# Nanobody replacements against a Sphingomonas DUF6894 family protein

The target is a DUF6894 family protein from Sphingomonas.

Target sequence: MPRYRLHLRNEHIDSPDQEGVDLPDLHAARAMAVAGIRDVLAHEVQKGAIDLRGHVDITDDSGGVLETIQFRNAALVIGDSRPQSD

Starting nanobody (both chains are numbered sequentially): QVQLQESGGGLVQAGSSLRLACAATGSGSFGNYYGWYRQAPGKQRGMVAIIDWPQHVEYADSVKGRFTISRDNAKNTVYLQMNSLKPEDTATYYCHALEAQAQDGGFVTYMYWGQGTQVTVSS

Computed backbone of the complex, before any changes:
């Protein structure tokens, strides 16, 4: 199984993946990155915030970036149209 | 502990249909990601289809238009509808799930596989 590294970065976590994870393909690596981002967001929402500034870089074992997953793209945000008042 | 149990495999003639099911059992929840992978003798295990709710479905090029992945959340079960089966589809089919939890310094990752169900397509 190929090894991937999932490097997490946002305003609260700057955490390079030193160990990596063995996954069957890039499809699984992408899904793992999305699952990890969703877990970060879930913990942050318990503290009263959703901070979508951040990403995960998926790299191969040699350090080449294969794909970047933005926090804003890891979950479907179904919005409330908030009135803007001045 | 989460367990994945596949069912619905069998021996069929080319052109037939089969529907595979993957039931998730055990205590706890896992993410919305499920995949079907397959492995023929002498080949590496390869992706067939994945579903990651709410919007993401992907297929291997070799099965597009013939196979459909779906999920029944009430039953915690994922299906693979396989139409127009070919001898090249002969393989052991595995259900796959994963999840990750954020922790200090990275993720704790969990990857789950079923025991597999055999699909054999004769010409």

All structures and binding effects described here are computed predictions, not measurements.

## Design 1: G105Y

G105Y, in CDR3, is predicted to weaken binding greatly. Tyrosine keeps glycine's backbone hydrogen bond to target Ser15 but adds no contact, and the binder's Phe107 loses touch with target Leu8. The loop may need glycine's flexibility to seat Phe107. The starting design remains the parent, the best so far.

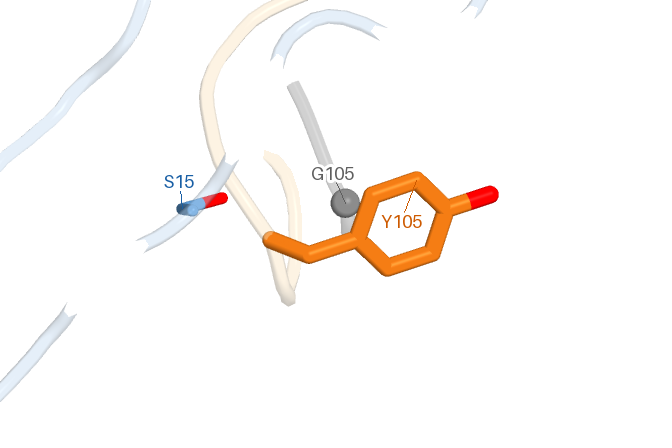
G105Y near target Ser15, with the old side chain in gray, the new one in orange and target residues in blue. Here and below, any dashes link polar atoms that lie close in one sampled model; a bond that most other predictions lack is treated as absent in the text.

## Design 2: I50G and A100G

Pairing I50G in CDR2 with A100G in CDR3 is computed to be highly unfavorable, and no reliable pose emerges. Ile50 has no consistent target contact in the parent, whereas Ala100 rests against Met32 and Ala35 of the target helix. Glycine removes packing and loosens the backbone, though either replacement could be responsible.

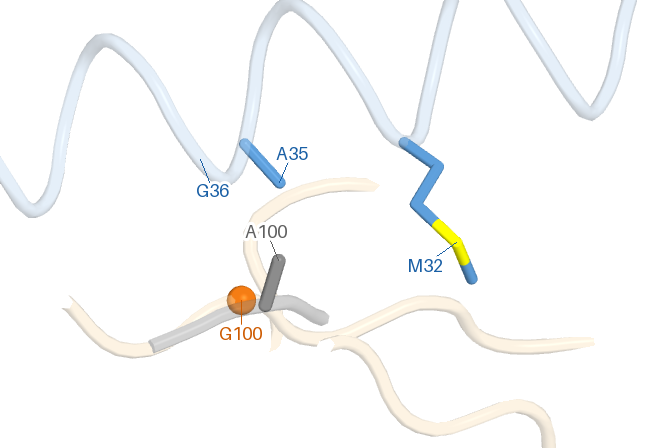
A100G beside target Met32, Ala35 and Gly36.

## Design 3: Y33W and W53E

Together, Y33W in CDR1 and W53E in CDR2 are predicted to be tolerated. Tryptophan meets target Ala31 as tyrosine does, and Glu53, like Trp53, only grazes target Arg38, forming no salt bridge. The binder's His96 picks up target Pro24, but without an overall gain the parent stays.

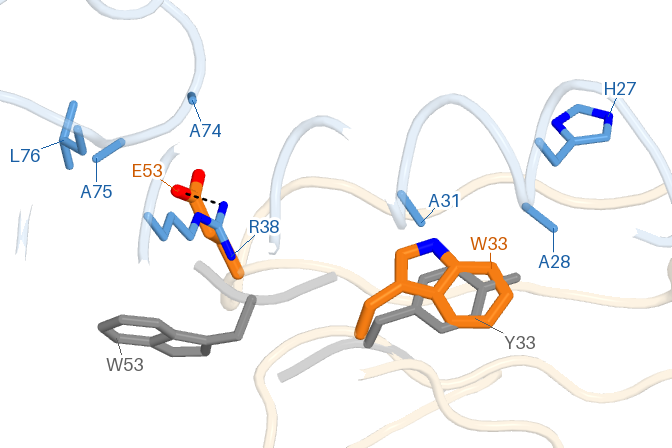
Y33W and W53E with target residues including Ala31, Arg38 and Leu76.

## Design 4: Y33N

Y33N leaves predicted binding about the same. The smaller, polar asparagine still reaches target Ala31, while the binder's Ile50 and Glu58 gain packing against target His27. An aromatic ring seems unnecessary here, but the replacement is not carried forward.

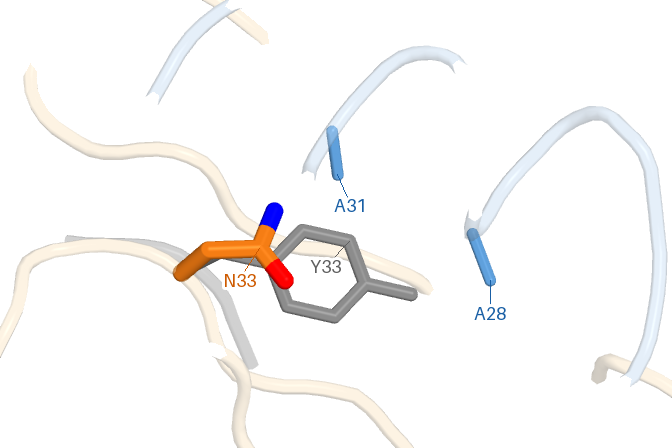
Y33N beside target Ala28 and Ala31.

## Design 5: I50D and D52M

The CDR2 replacements I50D and D52M are predicted to weaken binding. Met52 trades aspartate's salt bridge with target Arg38 for packing against Ala31, Val34 and Arg38. Asp50 merely brushes target His27. Losing a charge pair could be costly, as could placing a poorly partnered charge at position 50.

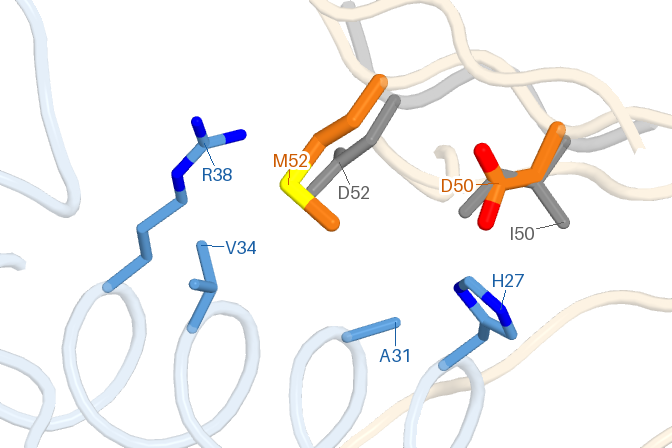
D52M and I50D with target His27, Ala31, Val34 and Arg38.

## Design 6: Y33K and E99L

Y33K in CDR1 with E99L in CDR3 is predicted to be severely damaging. In the parent, Tyr33 lies against target Ala31 and Glu99 only skims target Met32. The variant has no dependable pose, so contacts cannot show which replacement is at fault.

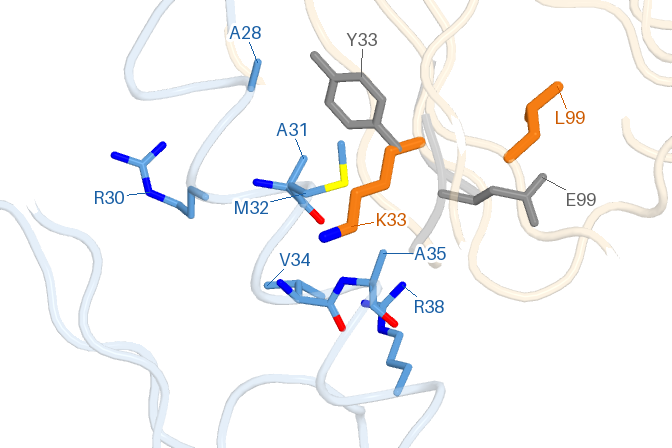
Y33K and E99L laid onto the parent's pose, near target residues including Ala31, Met32 and Arg38.

## Design 7: D52G and E99V

The combination of D52G in CDR2 and E99V in CDR3 is computed to be very unfavorable, again leaving the pose uncertain. Glycine cannot supply aspartate's salt bridge to target Arg38. However, Designs 6 and 7 both remove Glu99, which might support the binder's loop despite its marginal contact with target Met32.

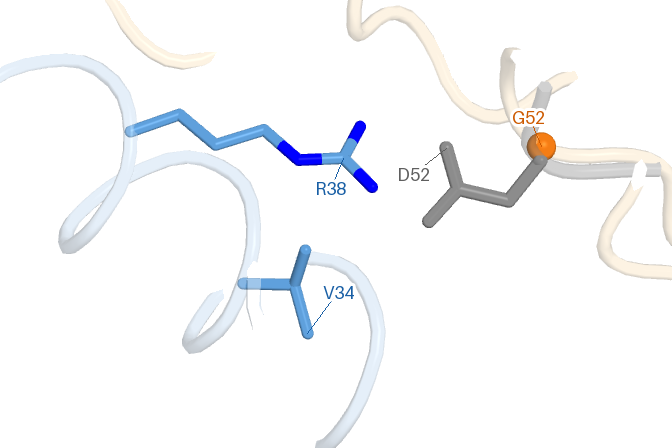
D52G laid onto the parent's pose, with target Val34 and Arg38.

## Design 8: A100S

A100S, in CDR3, is predicted to weaken binding sharply, with no trustworthy pose. Serine adds just a hydroxyl to the methyl group that sits against target Met32 and Ala35. This suggests a snug, nonpolar site with little room for additions.

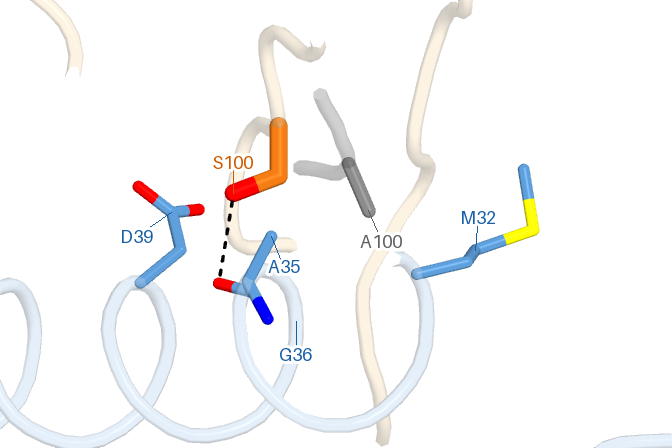
A100S with target Met32, Ala35, Gly36 and Asp39.

## Design 9: T109Y

T109Y, in CDR3, is predicted to strengthen binding. Threonine touches only target Met32. Tyrosine keeps that contact, extends to target Leu6, Asp17 and Val21, and hydrogen-bonds to Asp17. A long aromatic side chain with a polar tip seems well matched to this hydrophobic patch edged by an acid. This design becomes the parent.

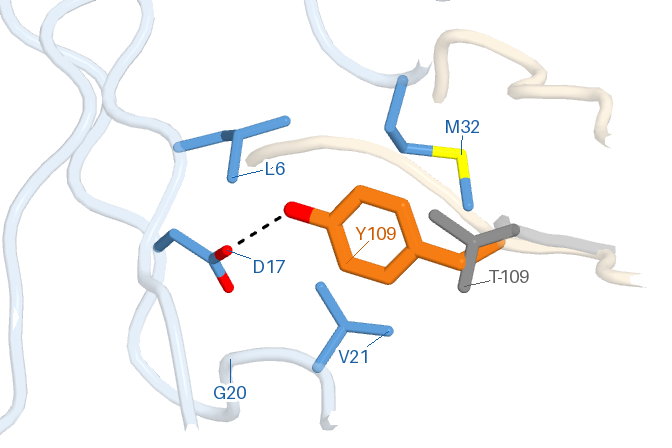
T109Y among target Leu6, Asp17, Gly20, Val21 and Met32.

## Design 10: P54Y and Y109P

P54Y in CDR2 with Y109P in CDR3 is computed to be strongly unfavorable. Tyr54 loses proline's contact with target Leu76, and Pro109 retains only target Val21 and Met32, giving up Leu6 and Asp17. Elsewhere, the binder's Trp53 loses a backbone hydrogen bond to target Arg38, Ala100 leaves target Met32, and Phe107 leaves target Val56. Moving prolines in or out may reshape both loops.

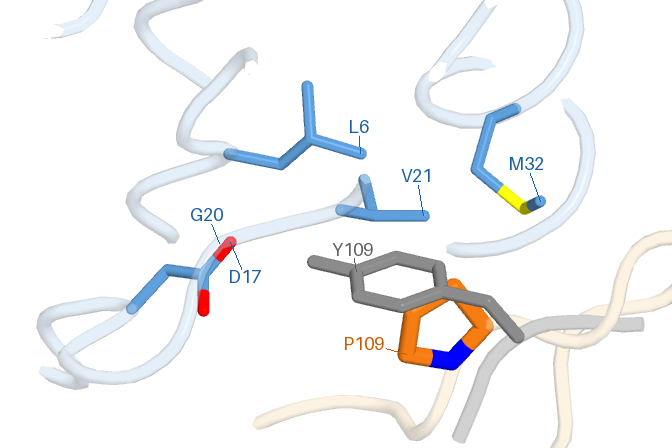
Y109P with target Leu6, Asp17, Gly20, Val21 and Met32.

## Design 11: F30R and D52E

F30R in CDR1 together with D52E in CDR2 is predicted to be advantageous. Phe30 has no lasting target contact, but arginine forms a salt bridge with target Asp39. The longer Glu52 packs against target Val34 instead of pairing with Arg38. One salt bridge thus replaces another, and neither replacement can be credited alone. Both join Tyr109 in the new parent.

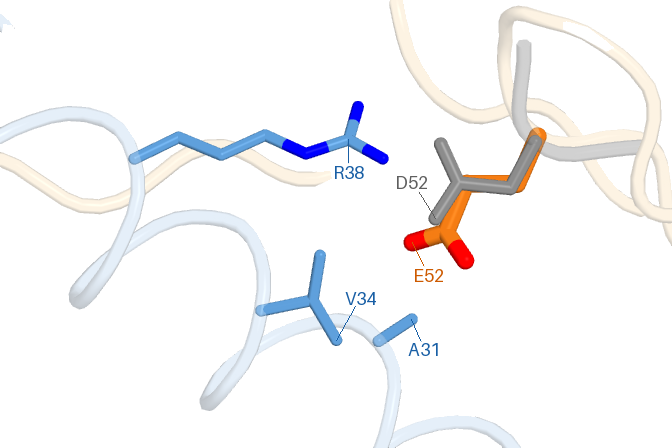
D52E beside target Ala31, Val34 and Arg38.

## Design 12: Y33W and A102S

Y33W in CDR1 plus A102S in CDR3 is predicted to be very damaging. The pose shifts: position 33 leaves target Ala31, and position 102 loses its packing on target Asp39 and Val40 and its backbone hydrogen bond to Asp39. Trp33 is tolerated in Design 3, which casts suspicion on the polar serine, although the parent differs and neither replacement is isolated.

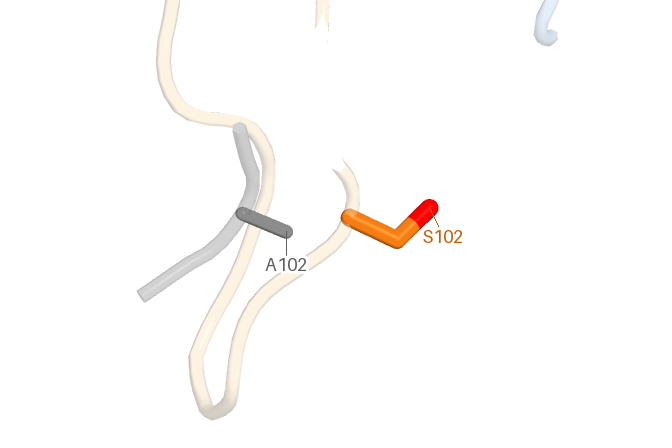
A102S with the old binder laid onto the new pose, where no target residue is close enough to draw.

## Design 13: E52L

In CDR2, E52L is predicted to weaken binding substantially. Leucine touches target Val34 just as glutamate does, while the binder's Met111 loses target Leu23. The local contacts do not explain so large an effect. An acid may suit the surroundings of target Arg38 even without a salt bridge.

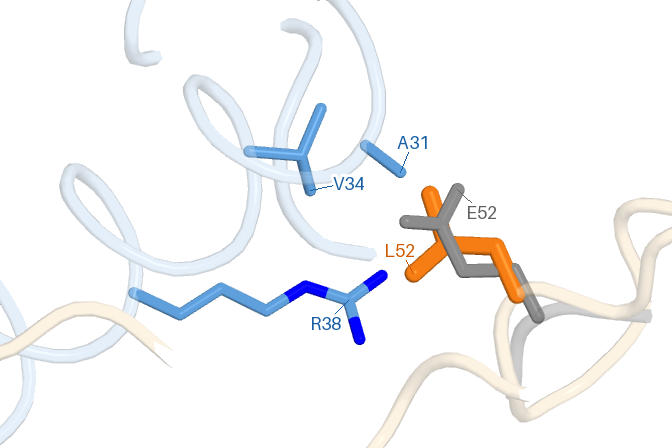
E52L beside target Ala31, Val34 and Arg38.

## Design 14: A100R

The CDR3 replacement A100R is computed to be deeply unfavorable and yields no credible pose. A long, charged arginine probably cannot fit where alanine meets target Met32 and Ala35. Taken with the serine and glycine variants, this points to a site that needs a small nonpolar side chain.

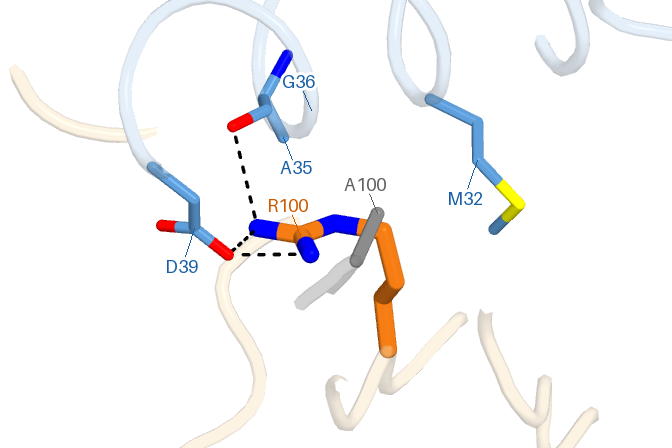
A100R with target Met32, Ala35, Gly36 and Asp39.

## Design 15: L98I and Y109Q

Predicted binding is much weaker with L98I and Y109Q, both in CDR3. Isoleucine, branched closer to the backbone than leucine, keeps target Ala31 and Met32 but loses Ala28. Glutamine keeps target Val21 and Met32 but loses Leu6 and Asp17, including the hydrogen bond. Both losses may contribute.

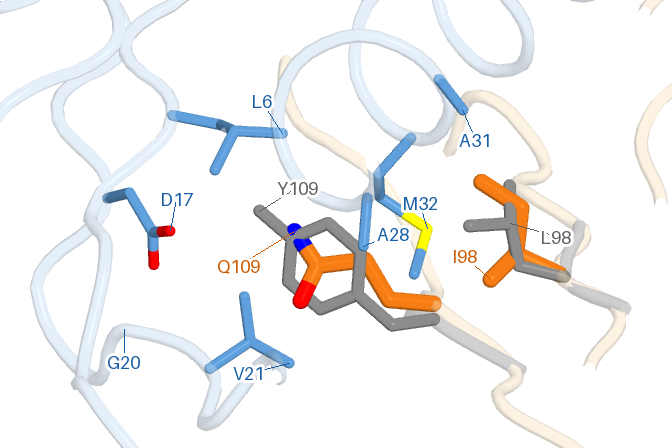
Y109Q and L98I with target residues including Leu6, Asp17, Ala28 and Met32.

## Design 16: Y109V

Y109V, in CDR3, is predicted to be highly damaging, and the pose becomes unreliable. Valine is too short to span target Leu6, Asp17, Val21 and Met32 as tyrosine does, and has no hydroxyl for Asp17. Size alone is an incomplete explanation, since the similarly sized threonine supports a pose in the starting design.

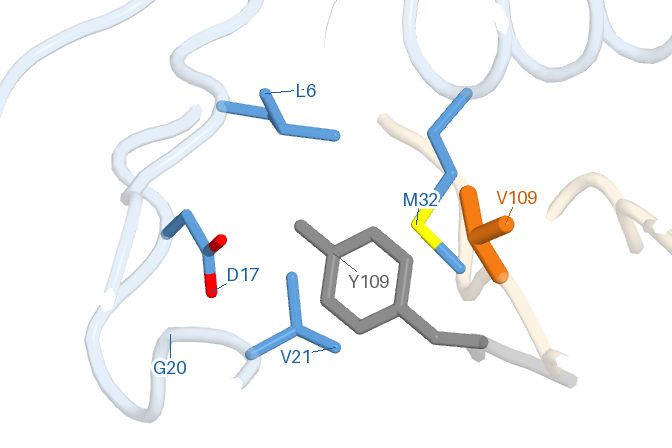
Y109V with target Leu6, Asp17, Gly20, Val21 and Met32.

## Design 17: L98F and F107M

Combining L98F and F107M in CDR3 is computed to be very unfavorable. Phe98 keeps target Ala31 and Met32 and exchanges Ala28 for Ala35. Met107 keeps target Leu8 and Gly36 and gains Asp39, but loses the strand residues Leu6 and Val56. Although the binder's Met111 gains target Met32, Tyr109 loses target Val21 and all contact with Asp17. These side chains appear to pack as a unit.

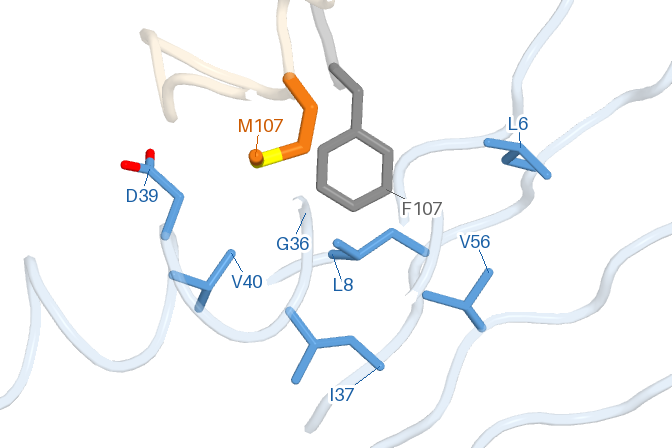
F107M among target residues including Leu6, Leu8, Gly36 and Val56.

## Design 18: R30K

R30K, in CDR1, is predicted to be roughly neutral. Lysine keeps the positive charge but makes no stable target contact, losing arginine's salt bridge to target Asp39. That particular bridge therefore seems dispensable. The parent keeps Arg30.

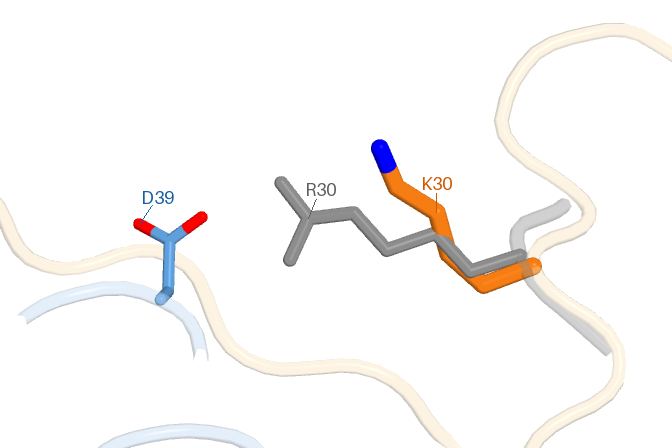
R30K near target Asp39.

## The resulting nanobody

The best overall is Design 11, carrying F30R, D52E and T109Y. It has a confidently modelled interface and is predicted to bind far better than the starting nanobody.

Final sequence: QVQLQESGGGLVQAGSSLRLACAATGSGSRGNYYGWYRQAPGKQRGMVAIIEWPQHVEYADSVKGRFTISRDNAKNTVYLQMNSLKPEDTATYYCHALEAQAQDGGFVYYMYWGQGTQVTVSS

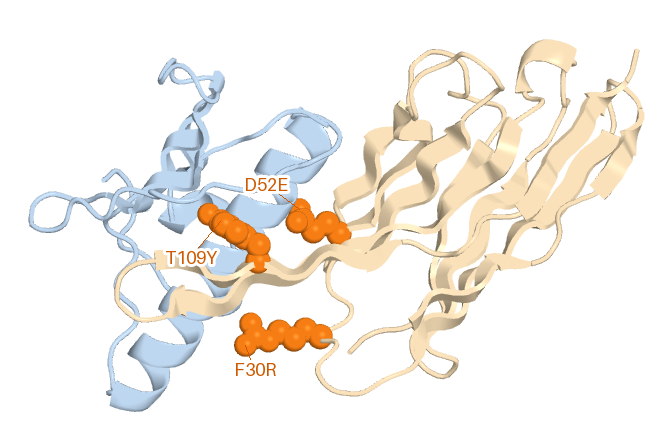
The whole final complex, with the target in pale blue, the binder in pale orange and side chains that differ from the start as orange spheres.

## What the predictions favor against this target

The predictions favor a closely packed, largely hydrophobic CDR3. Leu98 covers target Ala28, Ala31 and Met32, the small Ala100 and Ala102 fit against the same helix, and Phe107 reaches target Leu6, Leu8 and Val56. Gly105 seems to preserve the loop's shape. Tyr109, the only isolated improvement, combines broad packing with a hydrogen bond to target Asp17.

Outside CDR3, the predictions favor an acid at binder position 52, with glutamate accompanied by arginine or lysine at position 30. Position 33 is more permissive. The framework residues Tyr37, Met47 and Trp113 contact target Pro24, Asp25 and His27, but their contributions are untested.

The replacements to avoid are polar or bulky ones at position 100, tyrosine at 105, leucine at 52 and valine at 109. Changes at positions 54, 98, 99, 102 and 107 also look risky, though that evidence comes only from paired replacements.